Designing a minibinder against a phosphate-binding protein

A phenylalanine stood out on a helix of our target, offering a broad, oily ring close to a pair of arginines. The target was a phosphate ABC transporter substrate-binding protein from a Gammaproteobacteria bacterium.

Here was its sequence: MKNKIRHPPLLVVFLMALLSHAAPSYCDILIIINPNNPTTELTKEAVKNIFLGRLTRFPDSDLRVSPIEIKQDNPQKHRFYKIIANKSVNKINRYWARYLFTGKMSPPKKLLSNQEIIDEIMNNPSGVSYIDSKDVTSSVKVVLTLQEE

And here was the 94-residue starting binder: GSFTIDIDGEEIGITPEDAFKLVLEEAIERFEEGYNRVIIFYKESEELSYAFRAEPLDEDGLLYLIRILRITSEGIEEFSFTITKEEMEEIIEQ

Structure prediction before any mutation:
């Protein structure tokens, strides 16, 4: 049935504009690896297991994984762990504290900036990290894009 | 082996200081039962947790290494020191 009013009232148009005015700008989280690593794609589940220490080799090669992340408590890290594991960074740190005391697993390597992460990925064929899309460069290979749901 | 306890501080109504005394007490008792370390994971809140680990450094259980982790969203901070069984007993009695 197409017999609707074609000119919505100015109030409805204003309300729609108002609702969209403060919409947050979201950047994707990109999973990055060395360009010489033969892996072309990673699943969200593989990335989760890599960063939780449960997966120790790339799925389609013999390379060991070397997970790397930002040291600082920042929005990039919080978004990453919320998306891949539905966990707060506090819960992730409690997870790793348990393995530091009881287990044989090591947490991801910590670096101080996204530039250091990119440099490490460029020089480490086993490296894997996550980075905000606004900070990525063409020197690394993207194997998964994570978007908020 | 290891003897491990998980504590939710809000649910049980005990402090981090109580959990620290508990790891010392359990370390002495569990040594007699053949454990070579005691670990307590203590959650204070969603933002702050501690982990305490006590293990003997000698065959007679007279000197212990204590490791403490402070766990927040900023990371994991570790403190460690050695302590004698006698000093542990003095702390427990306080």
């Amino acid at each position: 049935m197409k017999n609707k009013i074609r000119h919505p009232p100015l109030l409805v148009v204003f309300l729609m504009a108002l609702l969209s005015h403060a919409a947050p700008s979201y950047c994707d989280i990109l999973i990055i690896i060395n360009p010489n690593n033969p892996t072309t794609e990673l699943t969200k589940e593989a990335v989760k297991n890599i960063f939780l220490g449960r997966l120790t080799r790339f799925p389609d090669s013999d390379l060991r994984v070397s997970p790397i992340e930002i040291k600082q408590d920042n929005p990039q890290k919080h978004r990453f762990y919320k998306i891949i594991a539905n966990k707060s960074v506090n819960k992730i740190n409690r997870y790793w504290a348990r393995y530091l005391f009881t287990g044989k697993m090591s947490p991801p390597k910590k670096l101080l900036s996204n530039q250091e992460i990119i440099d490490e990925i460029m020089n480490n064929p086993s490296g894997v990290s996550y980075i905000d899309s606004k900070d990525v460069t063409s020197s690394v290979k993207v194997v998964l894009t994570l978007q908020e749901e | 082996g290891s003897f491990t306890i998980d504590i939710d501080g809000e649910e049980i109504g005990i402090t981090p200081e109580d959990a620290f005394k508990l790891v010392l007490e359990e370390a002495i008792e569990r040594f007699e039962e053949g454990y070579n370390r005691v670990i307590i994971f203590y959650k204070e809140s969603e933002e702050l947790s501690y982990a305490f680990r006590a293990e003997p450094l000698d065959e007679d259980g007279l000197l212990y290494l204590i490791r403490i982790l402070r766990i927040t969203s900023e990371g994991i901070e570790e403190f460690s020191f050695t302590i004698t069984k006698e000093e542990m007993e003095e702390i427990i009695e306080q």

Every structure and binding outcome here was predicted from a computed interface, not measured. In each round, a script edited the best design so far, which I'll call the parent. Edited residues always belonged to the binder, and the residues they touched to the target.

We began with D6→Q and F41→L. D6, on the first strand, formed a salt bridge with the target's R98, and F41, on the second, lay against that arginine. With these edits, predicted binding appeared diminished. The variant could not be placed reliably, but losing a charge partner and an aromatic face may have left R98 poorly accommodated.

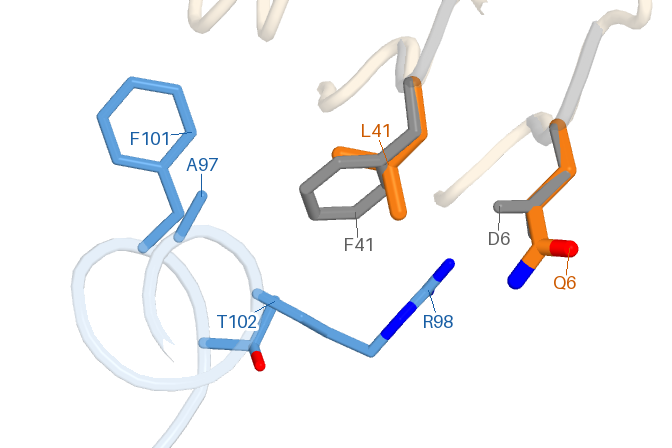
D6→Q and F41→L on the parent's pose, with old side chains gray, new ones orange, and target residues, including R98 and F101, blue. Dashes in these pictures mark polar contacts in a single prediction; the discussion ignores those that don't recur across predictions.

Round two brought S2→M and T4→I to the first strand, where S2 had no steady contact and T4 grazed R98. Together they were a large predicted improvement, and both were carried forward. M2 now rested on T102, while I4 brushed R98 and T102. The greasier side chains probably extended the buried surface.

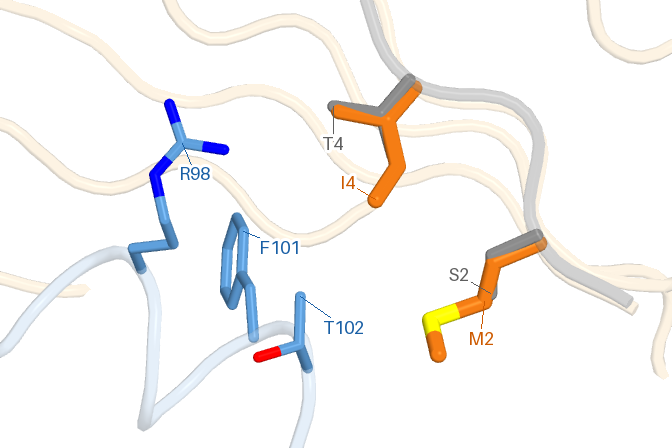
S2→M and T4→I beside the target's R98, F101 and T102.

Next came S49→Q and T72→H. S49, on the third strand, sat against R94, and T72, on the fourth, made a backbone hydrogen bond to N93. The predicted direction for binding was steeply downward. No dependable complex emerged, so I can only suggest that larger side chains crowded a close approach to the helix.

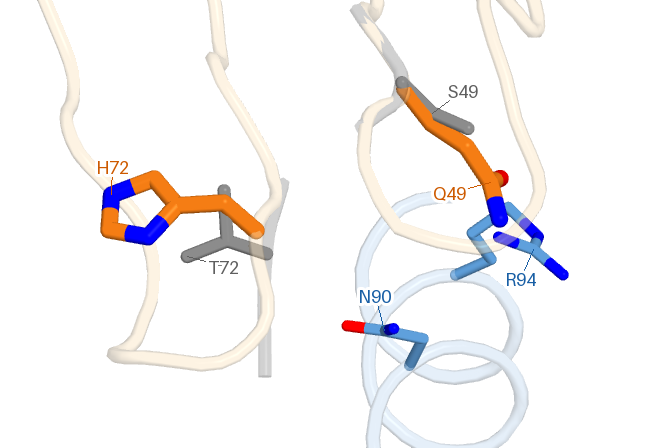
S49→Q and T72→H on the parent's pose, near target N90 and R94.

Round four tried R67→M and L69→M on the fourth strand. Both old residues touched F101, our phenylalanine, and L69 also met A97. Given these edits, the variant was expected to fall far short of the parent. Its placement was uncertain; perhaps methionines cradled the ring less snugly.

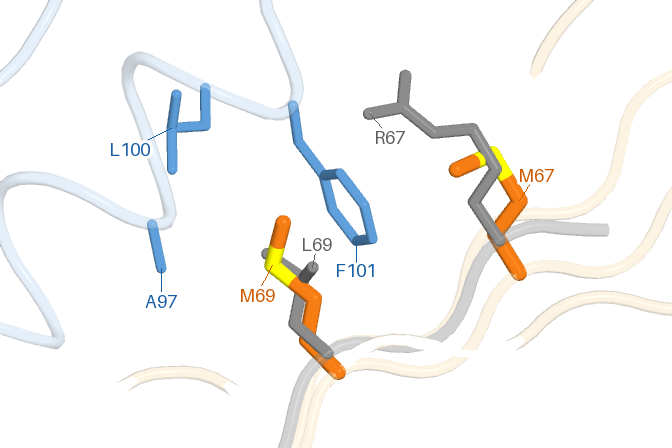
R67→M and L69→M with the target's A97, L100 and F101.

Round five paired I12→T, in a loop without steady target contact, with R53→K on the third strand. R53 leaned on F101 and hydrogen-bonded to its backbone. With this pair, modelled binding appeared enhanced, and the variant became the parent. K53 kept both interactions and T12 stayed uninvolved, so the contacts did not explain the gain.

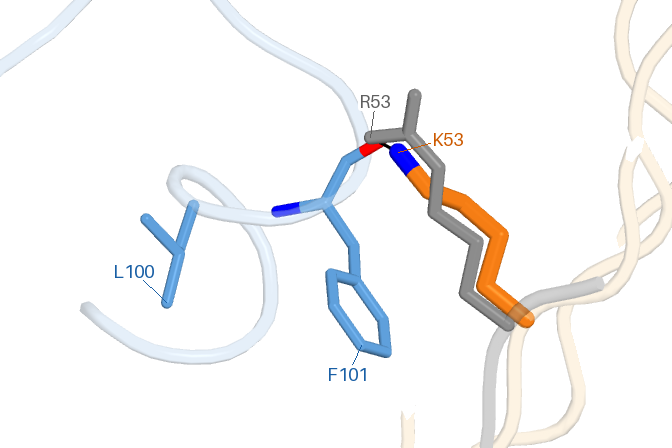
R53→K beside the target's L100 and F101.

Then came I71→Y and G75→Y. I71, on the fourth strand, nestled against N93, R94 and A97, while G75, on the fifth, skimmed N93. In this binder, the tyrosines were a major predicted setback. There was no trustworthy arrangement to inspect, though the rings plausibly needed more room than the helix allowed.

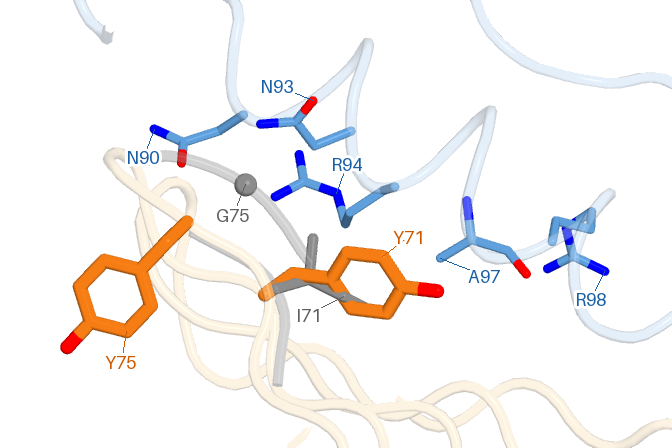
I71→Y and G75→Y on the parent's pose, near target N93, R94 and A97.

Round seven made E46→S and K53→A. The loop residue E46 held R94 through a salt bridge and a backbone hydrogen bond, and K53 touched F101 and bonded to its backbone. The binding prediction moved sharply down. S46 only grazed N90 and R94, and A53 still touched F101 but without the hydrogen bond. Either loss of polar contact could have been responsible.

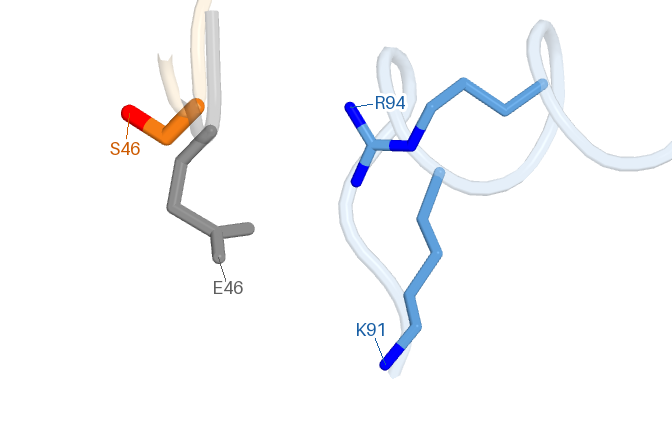
E46→S with the target's K91 and R94.

Round eight combined M2→S with E74→Y. M2 rested on T102, and E74, in a loop, lightly touched D73 and N93. The variant was expected to bind less well than the parent. Y74 settled against D73, but S2 lost hold of T102. That fitted a useful role for methionine, although no round changed it alone.

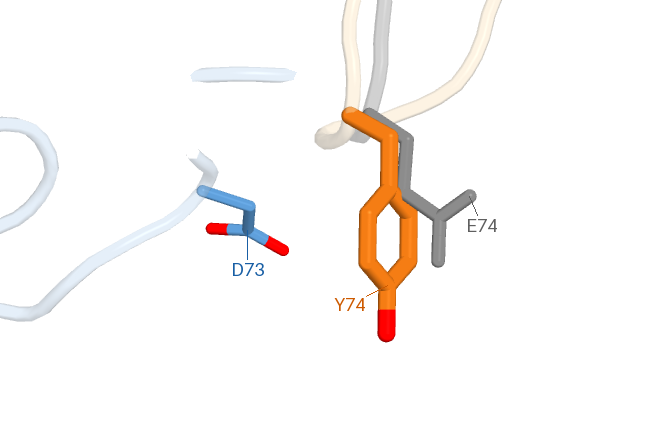
E74→Y beside the target's D73.

In round nine, E46→R reversed the charge facing R94, and L69→D replaced a leucine lying against A97, L100 and F101. In their presence, computed binding appeared greatly diminished, with no convincing placement. Arginine probably repelled R94, and burying aspartate on an oily patch would have meant stripping away its water without compensation.

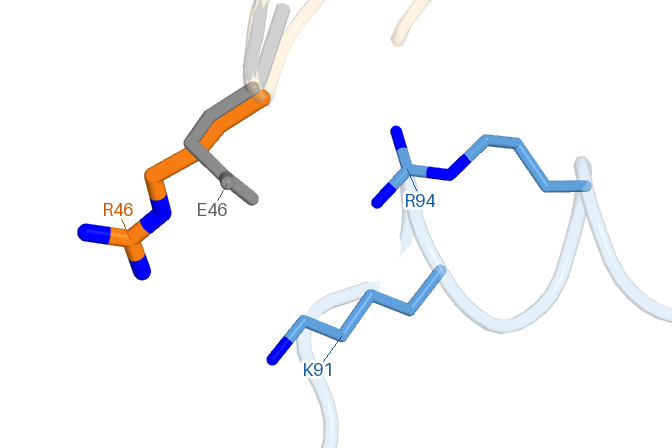
E46→R on the parent's pose, near target K91 and R94.

Round ten changed two isoleucines, with I71→D and I76→V. I71 contacted N93, R94 and A97, and I76, on the fifth strand, contacted N93, W96 and A97. The pair was a severe setback for predicted binding. No reliable complex was found, and I suspect the shorter side chains, one of them charged, left A97 poorly covered.

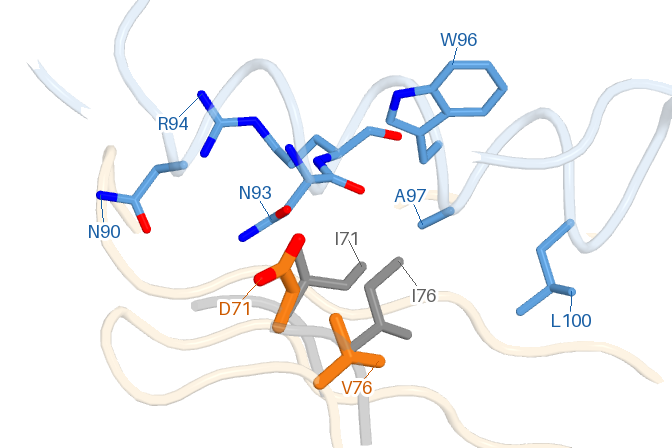
I71→D and I76→V on the parent's pose, near target N93, W96 and A97.

Next were F41→D and E47→L. In this parent F41 spanned R98 and F101, while the loop residue E47 just reached N90. The forecast for binding pointed far downward, and the binder's position was unresolved. Aspartate might have attracted R98, but presumably could not replace a broad nonpolar surface against F101.

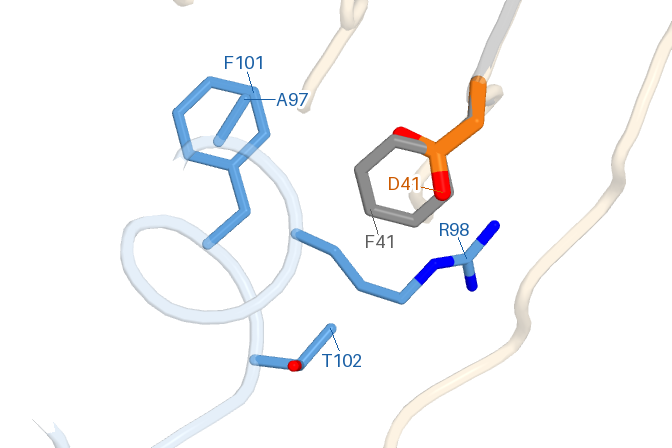
F41→D on the parent's pose, near target R98 and F101.

Round twelve introduced E46→K, at the salt bridge to R94, and A51→G, at a third-strand contact with F101. With these edits, the variant was expected to trail the parent badly. It found no clear seat on the target. Lysine would have set like charges together, while glycine removed a methyl group and may have loosened the strand.

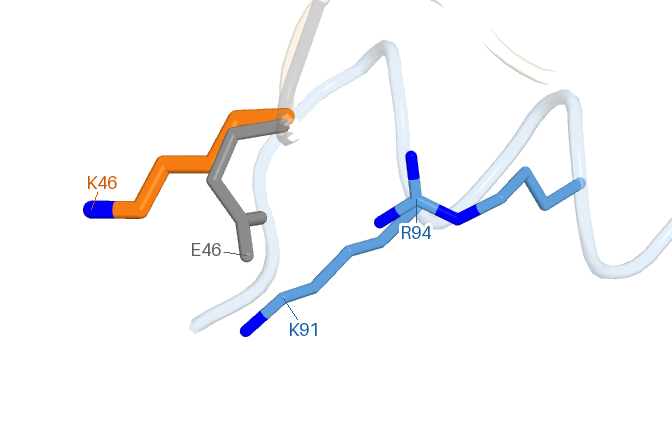
E46→K on the parent's pose, near target K91 and R94.

Round thirteen made S80→A and T82→R on the fifth strand, where neither residue had a steady target contact. In their presence, predicted binding appeared enhanced, and both were kept. Neither new side chain engaged the target, although the binder's E74 now lay against D73. The effect may have been indirect; the contacts left its cause open.

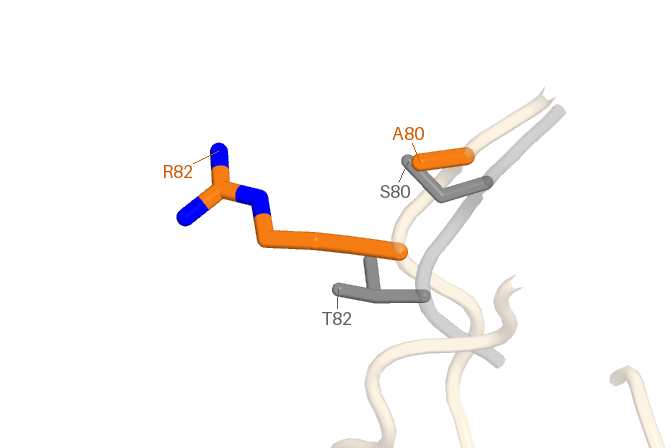
S80→A and T82→R, with no target residue near enough to be drawn.

Then we had F41→R and L69→A. F41 lay across R98 and F101, and L69 across A97 and F101. Introduced together, they dealt a heavy blow to modelled binding. The geometry was uncertain, but a positive charge beside R98 and a gap beside F101 were both plausible costs.

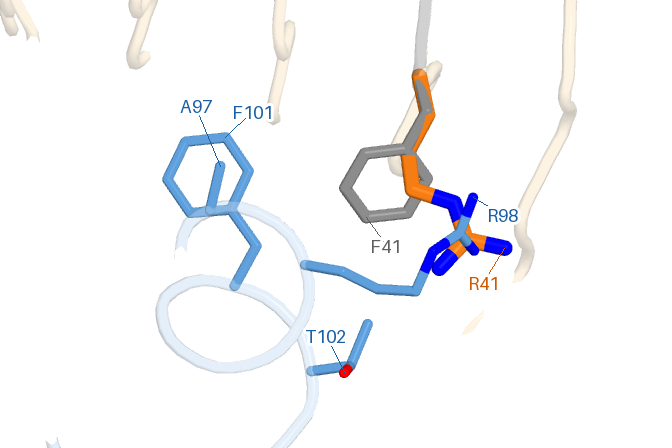
F41→R on the parent's pose, near target R98 and F101.

Round fifteen tried F52→T and L69→I. F52, on the third strand, only brushed F101, whereas L69 pressed on A97 and F101. Predicted binding went steeply down, leaving no credible complex. Isoleucine branches nearer the backbone than leucine and may have fitted poorly, or losing F52 may have disturbed the binder's own fold.

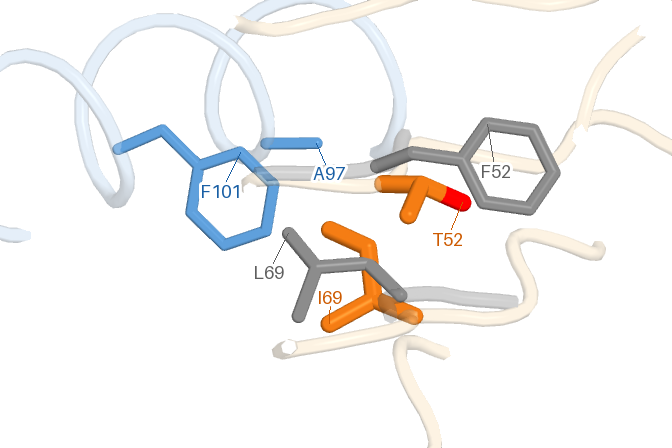
F52→T and L69→I with the target's A97 and F101.

Round sixteen joined E47→M, at the glancing contact with N90, to L69→F, over A97 and F101. Given this pair, binding was expected to fall well below the parent's. The variant could not be positioned with confidence. Every replacement of L69 had fared poorly, suggesting that leucine's shape mattered, though each came with another edit.

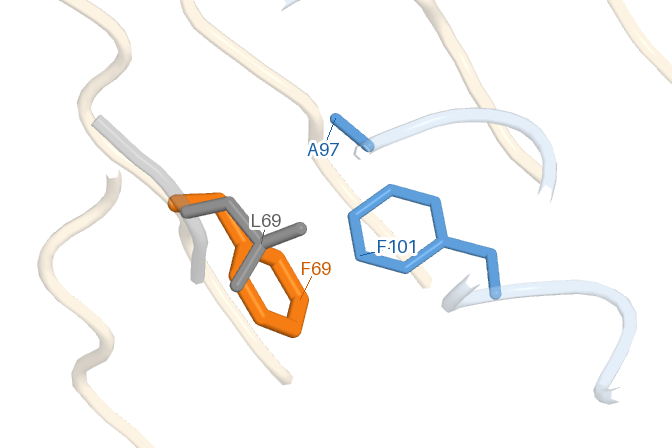
L69→F beside the target's A97 and F101.

In round seventeen, the edits were E47→Y and I71→F. E47 skimmed N90, and I71 sat among N93, R94 and A97. With both rings present, computed binding appeared much weaker, and no settled arrangement emerged. Taken with the tyrosine and aspartate variants, this hinted that position 71 suited a compact, nonpolar side chain.

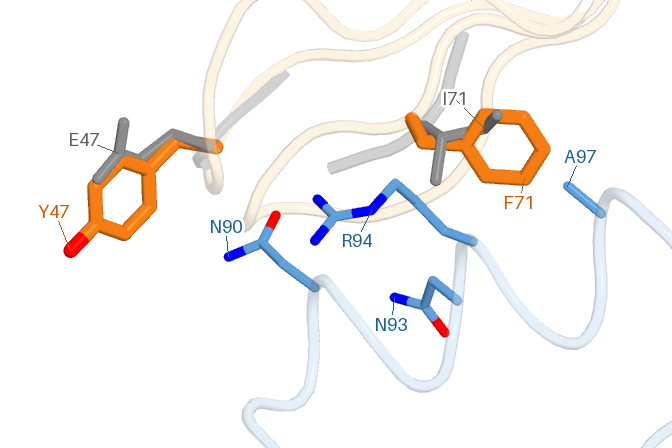
E47→Y and I71→F on the parent's pose, near target N90, N93, R94 and A97.

Round eighteen brought E46→L and R67→Y, where E46 paired with R94 and R67 flanked F101. These were a large setback for predicted binding. Y67 still touched F101, and the binder's R37 gained a hydrogen bond to that residue's backbone. L46 made a backbone hydrogen bond to N90, but the salt bridge to R94 was gone, a loss the new contacts apparently could not repay.

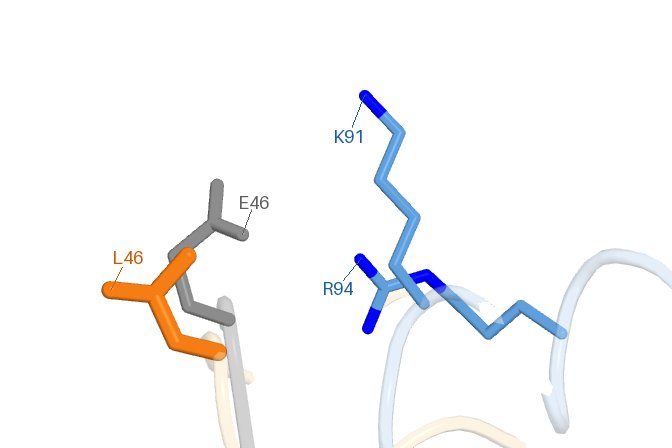
E46→L with the target's K91 and R94.

The best design, then, came from round thirteen. It carried S2→M, T4→I, I12→T, R53→K, S80→A and T82→R, had a confidently modelled interface, and was predicted to bind far better than the start.

Here was its sequence: GMFIIDIDGEETGITPEDAFKLVLEEAIERFEEGYNRVIIFYKESEELSYAFKAEPLDEDGLLYLIRILRITSEGIEEFAFRITKEEMEEIIEQ

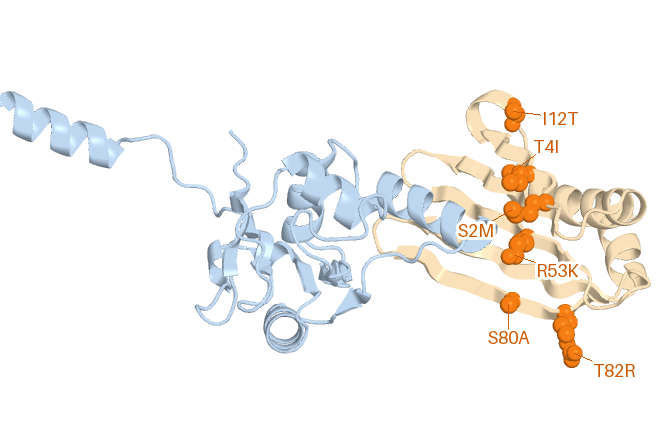
The whole final complex, with the target pale blue, the binder pale orange, and side chains that differ from the start as orange spheres.

So what did this target want? The predictions favored a closely fitted, largely nonpolar sheet against its helix. The binder's I39, F41, A51 and L69 surrounded the target's F101, along with the long side chains of K53 and R67. Isoleucines at binder positions 71 and 76 covered the target's N93 and A97, and methionine at position 2 reached its T102.

Around that core, the predictions favored acidic partners for the target's arginines, E46 for R94 and D6 for R98, with a small serine at binder position 49. The binder's T72 and S73 supplied backbone hydrogen bonds to the target's N93, and S73 also bonded to its N90 and D73.

Because edits came in pairs, these single-position preferences remained inferences. Still, the predictions argued against removing or reversing those acidic charges, putting charge at positions 41, 69 or 71, reshaping L69, or adding bulk at 49 and 71. They favored keeping the central fit, changing it only conservatively, and looking for gains around its edges.